Interviewer: The target is an addiction module toxin of the HicA family, from Bacteria candidate phyla.

Target sequence: MTDDLGWRELINLAGVCWFVIFEGGKHTKVKAKSGKFITTIPRHHKLDRNLVKGIIKQFRLFGCDC

Starting antibody Fv, numbered sequentially along each chain: VH: QVQLVQSGAEVKKPGSSVKVSCKASGGSIRNEIISWVRQAPGQGLEWMGWIYQLVRKTNYAQKFQGRVIITADESSNTAYMELNSLKSEDTAVYYCAKRDDRLGKGDELGFAHALDIWGQGTMVTVSS VL: DIVLTQTPLSLPVSLGDQASISCRSSQSLLDSFGDNNLHWYLQKPGQSPKLLIYKVSNRYSGVPDRFSGSGSGTDFTLKISRVEAEDLGVYFCSQYPESNRFTFGAGTKLELK

Designer: All the structures and outcomes here are computed predictions, and real binding may differ.

Interviewer: Does VH Y52F + VL F33Y undermine what the starting design does well?

Designer: No, it is predicted to keep pace, and the baseline stays. Without its hydroxyl, VH Phe52 loses a hydrogen bond to the target's Glu9 backbone but still lies against the helix at Asn12, Leu13 and Val16. VL Tyr33 keeps target Val20 and also reaches Lys33.

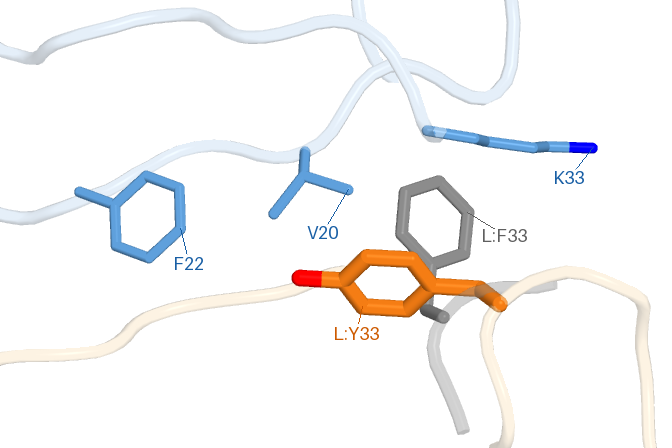
VL F33Y near target Val20, Phe22 and Lys33, with the old side chain gray, the new orange and the target blue. The close-ups each come from a single predicted structure, whose polar contacts are dashed; the description keeps to bonds found in a majority of the models.

Interviewer: Could VH Y52S + F111Y weaken the interaction?

Designer: Unlikely; predicted binding stays similar, so neither swap is kept. Little VH Ser52 retains only target Val16, which VH Trp50 and Val55 now also touch, perhaps compensating. VH Tyr111 trades target Ile11 for Ile21.

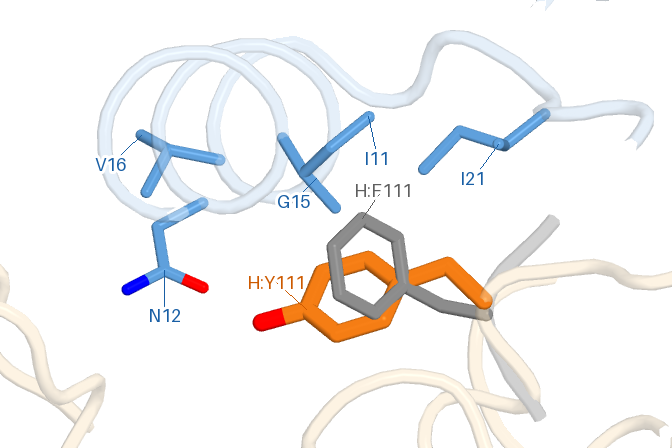
VH F111Y near target Ile11, Asn12, Gly15 and Ile21.

Interviewer: Comment on whether VH N31M + K57F + L109W favours binding.

Designer: It disfavours predicted binding. Originally, VH Asn31 hydrogen-bonds to target Glu9, VH Lys57 grazes Asp65, and VH Leu109 rests on Trp7 and Ile21. The new design has no reliable placement, so I can't tell which swap hurts.

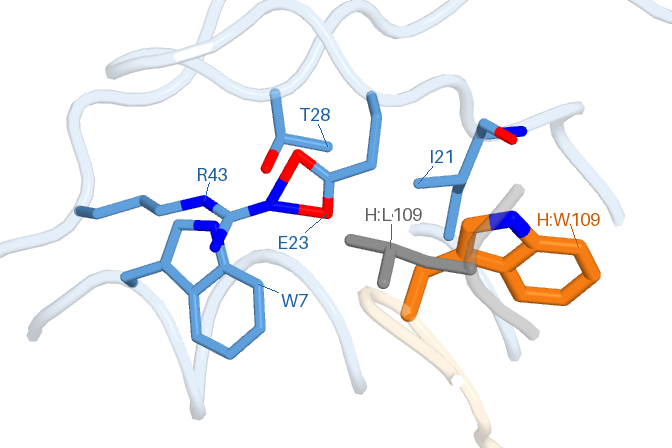
VH L109W near target Trp7, Ile21 and Glu23.

Interviewer: Say whether VH E108I + VL F33Y raises binding.

Designer: It does in the prediction, making this the baseline. VH Glu108, in CDR-H3, only skimmed the target's strand at Ile21 and Glu23, whereas Ile108 packs against Val20. VL Tyr33 keeps its own Val20 contact. Replacing a charge beside an acidic, partly hydrophobic strand plausibly helps, though neither swap appears alone.

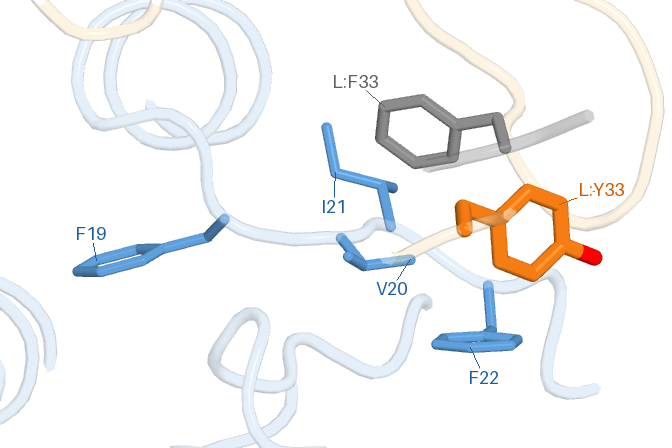
VL F33Y near target Phe19, Val20, Ile21 and Phe22.

Interviewer: What would you expect from VH R99H + D107G?

Designer: Expect much weaker binding, likely. In the baseline, VH Arg99 lightly touches the target helix at Asn12, Gly15 and Val16, and VH Asp107 brushes the strand. The altered antibody can't be placed with confidence, and those faint contacts don't explain so large a drop.

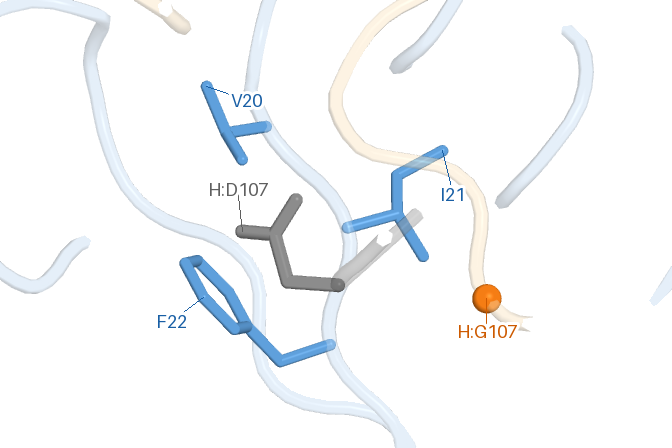
VH D107G near target Val20, Ile21 and Phe22.

Interviewer: I'm curious whether VH L54N + K57N + D107F holds the target more firmly.

Designer: No, less firmly, as modelled. The swaps remove the leucine with which VH position 54 meets target Leu5 and the lysine that now forms a salt bridge to target Asp65, and put a large ring beside the strand. The resulting pose is too uncertain to assign blame.

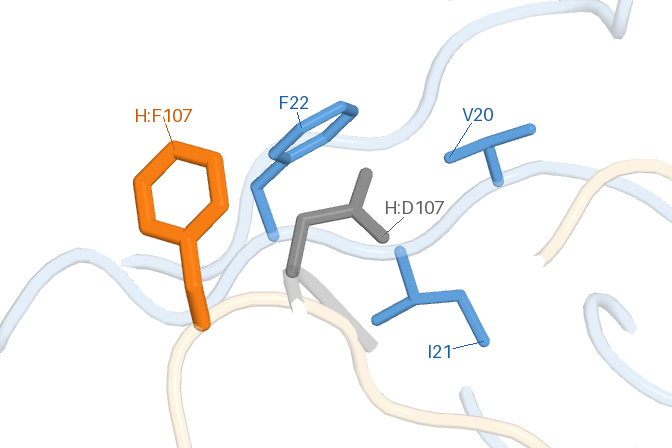
VH D107F near target Val20, Ile21 and Phe22.

Interviewer: Does VH R102Y + G104L + D107G undermine the baseline?

Designer: No, it is predicted to build on it, and becomes the baseline. VH Arg102 and Gly104 had no lasting contacts; now Tyr102 lies against target Trp7 and Leu104 against Glu23. VH Gly107 forms a backbone-to-backbone hydrogen bond with Glu23, so CDR-H3 seems to fit the strand better. Since D107G is tolerated here, suspicion for the earlier drop shifts toward R99H.

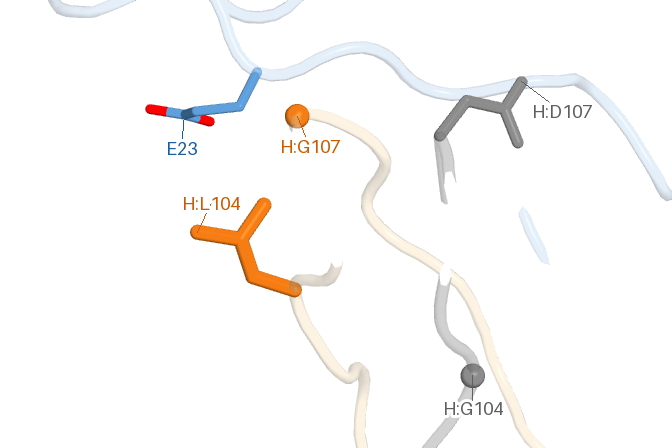
VH D107G and G104L near target Glu23.

Interviewer: Could VH L54F + R99T + VL S32N weaken the interaction?

Designer: Yes, it likely weakens it greatly. VH Phe54 keeps target Leu5 and adds Glu9, while VL Asn32 stays marginal. VH Thr99, however, loses the hydrogen bond that Arg99 now makes to target Asn12. Both replacements of this arginine accompany large drops, suggesting its long, polar side chain matters.

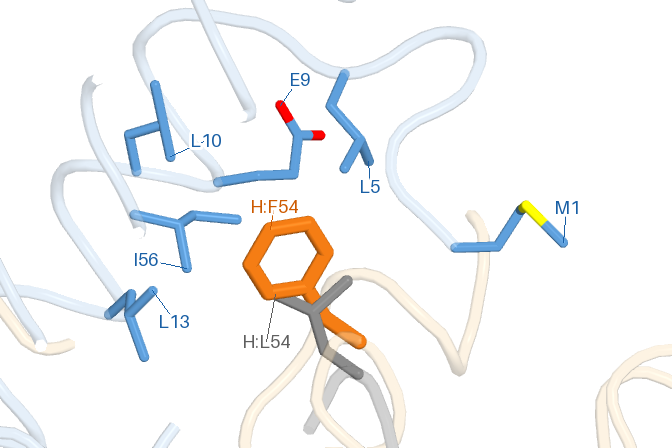
VH L54F near target Leu5, Glu9 and Leu13.

Interviewer: Comment on whether VH Y52F + L109I favours binding.

Designer: It favours predicted binding, and both swaps carry forward. VH Phe52 exchanges a hydrogen bond to target Asn12 for packing there. VH Ile109 keeps target Trp7 and the backbone bond with Ile21, but loses Ile11. Beta-branched isoleucine suits an extended backbone, which may help; the contacts themselves show no obvious gain.

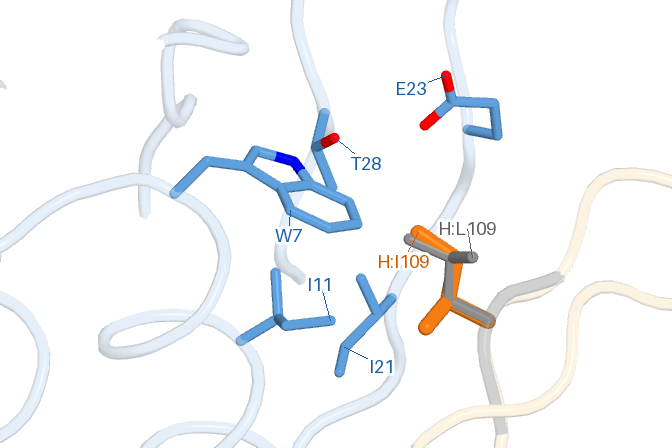
VH L109I near target Trp7, Ile11 and Ile21.

Interviewer: Say whether VH V55I + G107F + VL E98V raises binding.

Designer: It doesn't; it lowers predicted binding. VH Ile55 adds target Met1, but VH Phe107 gives up the backbone bond with Glu23 to touch Phe22. VL Val98 loses both the packing on target Trp18 and the salt bridge to Lys33. The added hydrophobic contacts apparently don't repay those losses.

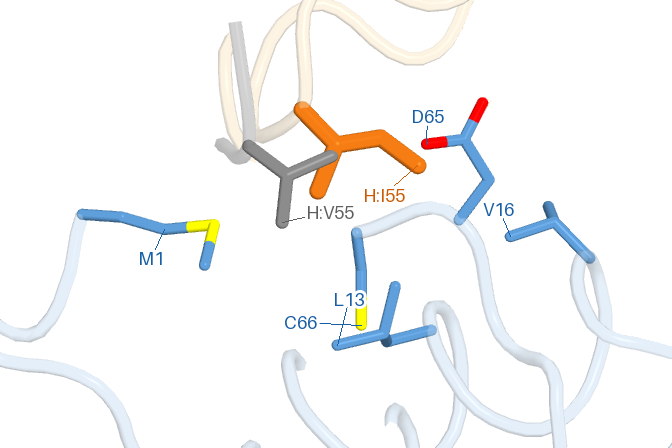
VH V55I near target Met1, Leu13 and Val16.

Interviewer: What would you expect from VH Y102R + VL N37Y + Y96W?

Designer: Expect far weaker binding, likely. VH Arg102 abandons target Trp7 and Ile11, a nonpolar patch better suited to a ring. VL Tyr37 still meets target Trp18, but VL Trp96 hardly does, and VL Tyr33 loses its hold there. Both tryptophan sites suffer together.

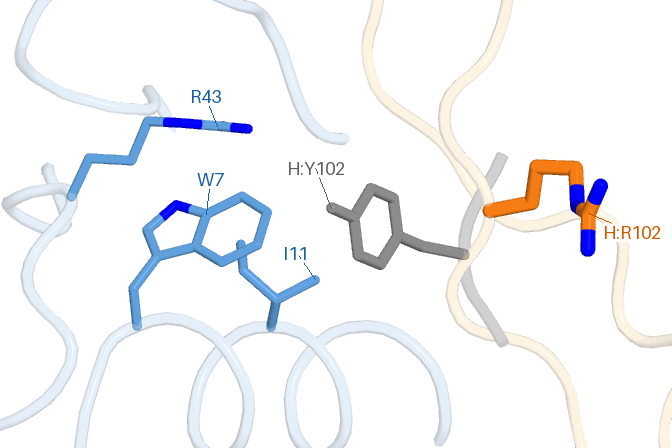
VH Y102R near target Trp7, Ile11 and Arg43.

Interviewer: I'd like your view on whether VH F52Y + G107T + VL D31E holds the target more firmly.

Designer: No, less firmly in the prediction. VH Tyr52 and Thr107 preserve their predecessors' contacts, and VL Glu31 gains a salt bridge to target Lys33. Yet nearby VL Tyr33 lets go of target Trp18 and Lys33, so the new charge pair may come at the expense of CDR-L1's fit.

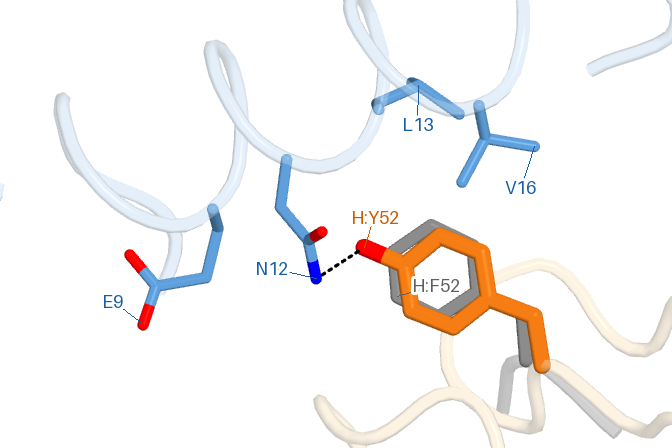
VH F52Y near target Glu9, Asn12, Leu13 and Val16.

Interviewer: Does VH N31A + F52N undermine the baseline?

Designer: Yes, it is predicted to. VH Ala31 loses hydrogen bonding to target Asn12, and VH Asn52 only grazes Leu13 and Val16, which the phenylalanine covered. Serine at VH 52 was tolerated in an earlier setting, so losing the ring may not be the whole explanation.

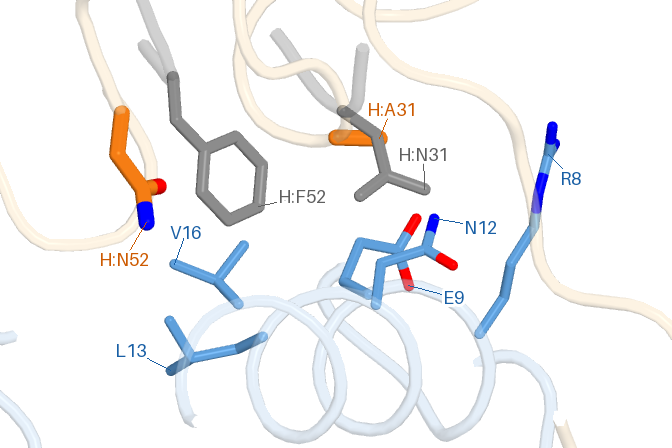
VH N31A and F52N near target Glu9, Asn12, Leu13 and Val16.

Interviewer: Could VH L54A + H113R weaken the interaction?

Designer: Unlikely; it should strengthen it, and this becomes the baseline. VH Ala54 releases target Leu5 but keeps Glu9. VH Arg113 packs on target Trp18 as histidine did, and also hydrogen-bonds to the Gly15 backbone. Arginine's reach may suit this end of the helix, though neighbouring contacts also shift and the swaps share the credit.

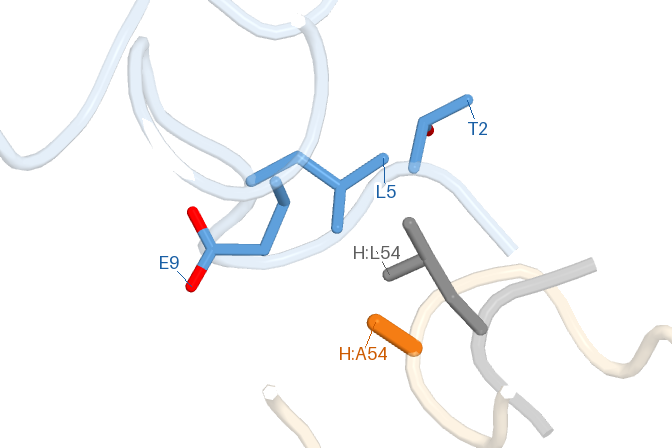
VH L54A near target Thr2, Leu5 and Glu9.

Interviewer: Comment on whether VH D101R + G107R favours binding.

Designer: It disfavours predicted binding. VH Asp101 formed a salt bridge with target Arg8, whereas Arg101 puts two positive charges close together. VH Arg107 keeps the backbone bond with target Glu23, so repulsion is the likelier cause.

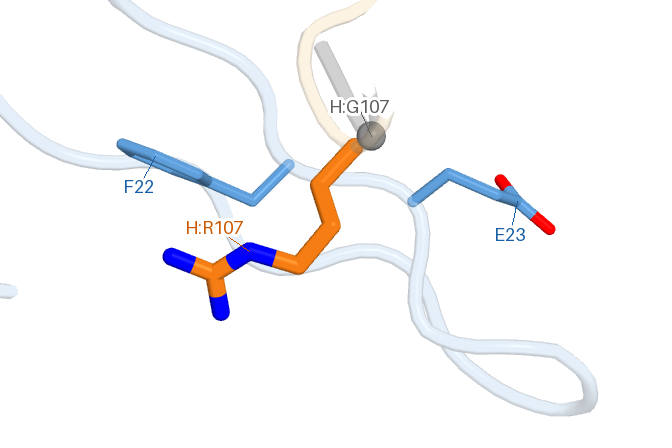
VH G107R near target Phe22 and Glu23.

Interviewer: Say whether VH K57L + VL S32P + P97D raises binding.

Designer: It does, as computed, and all three swaps join the baseline. VH Leu57 trades the salt bridge to target Asp65 for packing on Cys66. VL Pro32 settles against target Lys33, which serine only brushed, while VL Asp97 stays at the fringe of Trp18. VH Ile109 and Phe111 also gain target Ile11 and Ile21, respectively, so closer nonpolar packing may outweigh the lost charge pair.

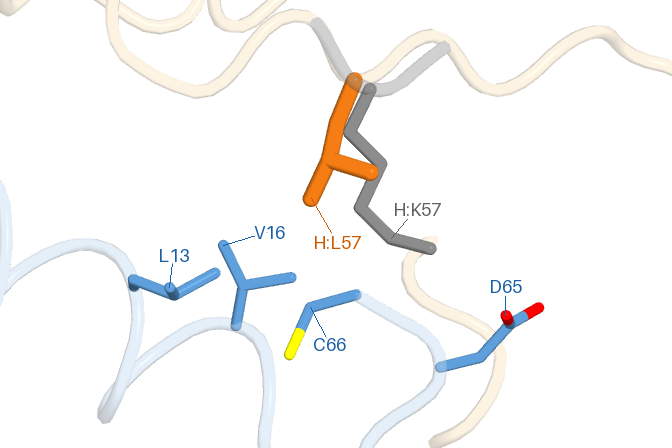
VH K57L near target Leu13, Val16, Asp65 and Cys66.

Interviewer: What would you expect from VH F111Y + VL Y33I + N37S?

Designer: Expect roughly unchanged binding, so the baseline stands. VH Tyr111 gains hydrogen bonds to target Ile11 and Asn12 but leaves Ile21. VL Ile33 still touches target Trp18, yet loses the hydrogen bond to its backbone and the contacts with Val20 and Lys33. VL Ser37 remains peripheral. Gains and losses may cancel.

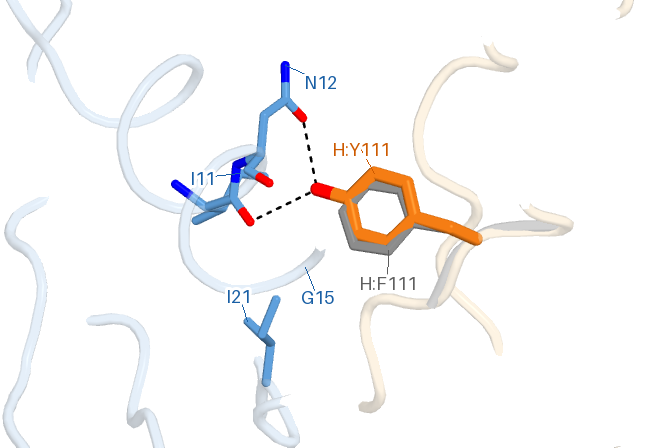
VH F111Y near target Ile11, Asn12, Gly15 and Ile21.

Interviewer: Which design is best overall?

Designer: The one completed by VH K57L + VL S32P + P97D. It has a confidently modelled interface and is predicted to bind far better than the start.

Its sequence: VH: QVQLVQSGAEVKKPGSSVKVSCKASGGSIRNEIISWVRQAPGQGLEWMGWIFQAVRLTNYAQKFQGRVIITADESSNTAYMELNSLKSEDTAVYYCAKRDDYLLKGGIIGFARALDIWGQGTMVTVSS VL: DIVLTQTPLSLPVSLGDQASISCRSSQSLLDPYGDNNLHWYLQKPGQSPKLLIYKVSNRYSGVPDRFSGSGSGTDFTLKISRVEAEDLGVYFCSQYDESNRFTFGAGTKLELK

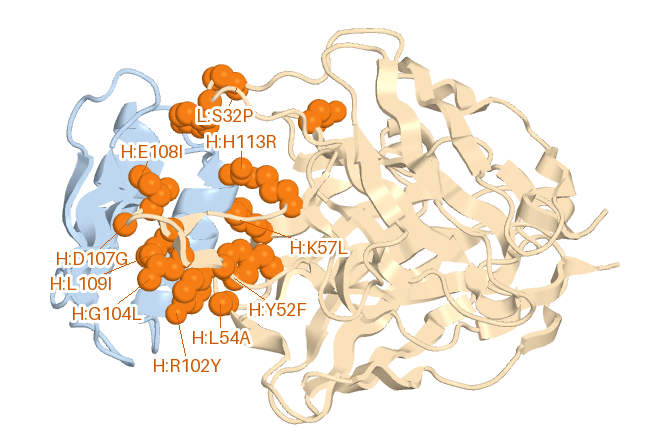
The whole final complex, with the target pale blue, the binder pale orange and side chains that differ from the start as orange spheres.

Interviewer: What does this target want from a binder?

Designer: The predictions favour nonpolar cover for its helix and strand, with well-placed polar partners. VH Tyr102 and Ile109 cover target Trp7 and Ile11, while VH Phe52, Val55 and Trp50 cover Leu13 and Val16. Along the strand, they favour hydrophobic VH Leu104, Ile108 and Phe111, with backbone pairing from VH Gly107 and Ile109. Target Trp18 is best surrounded by VH Arg113 and VL Tyr33, Tyr96 and Asn100. Acidic VH Asp101 and VL Glu98 answer target Arg8 and Lys33, and VH Asn31 meets Asn12.

They disfavour positive charge facing target Arg8, and designs that replace VH Arg99, strip the ring from VH 102, enlarge VH Gly107 or loosen the hold on target Trp18. Because the swaps come in groups, each single-position preference remains an inference.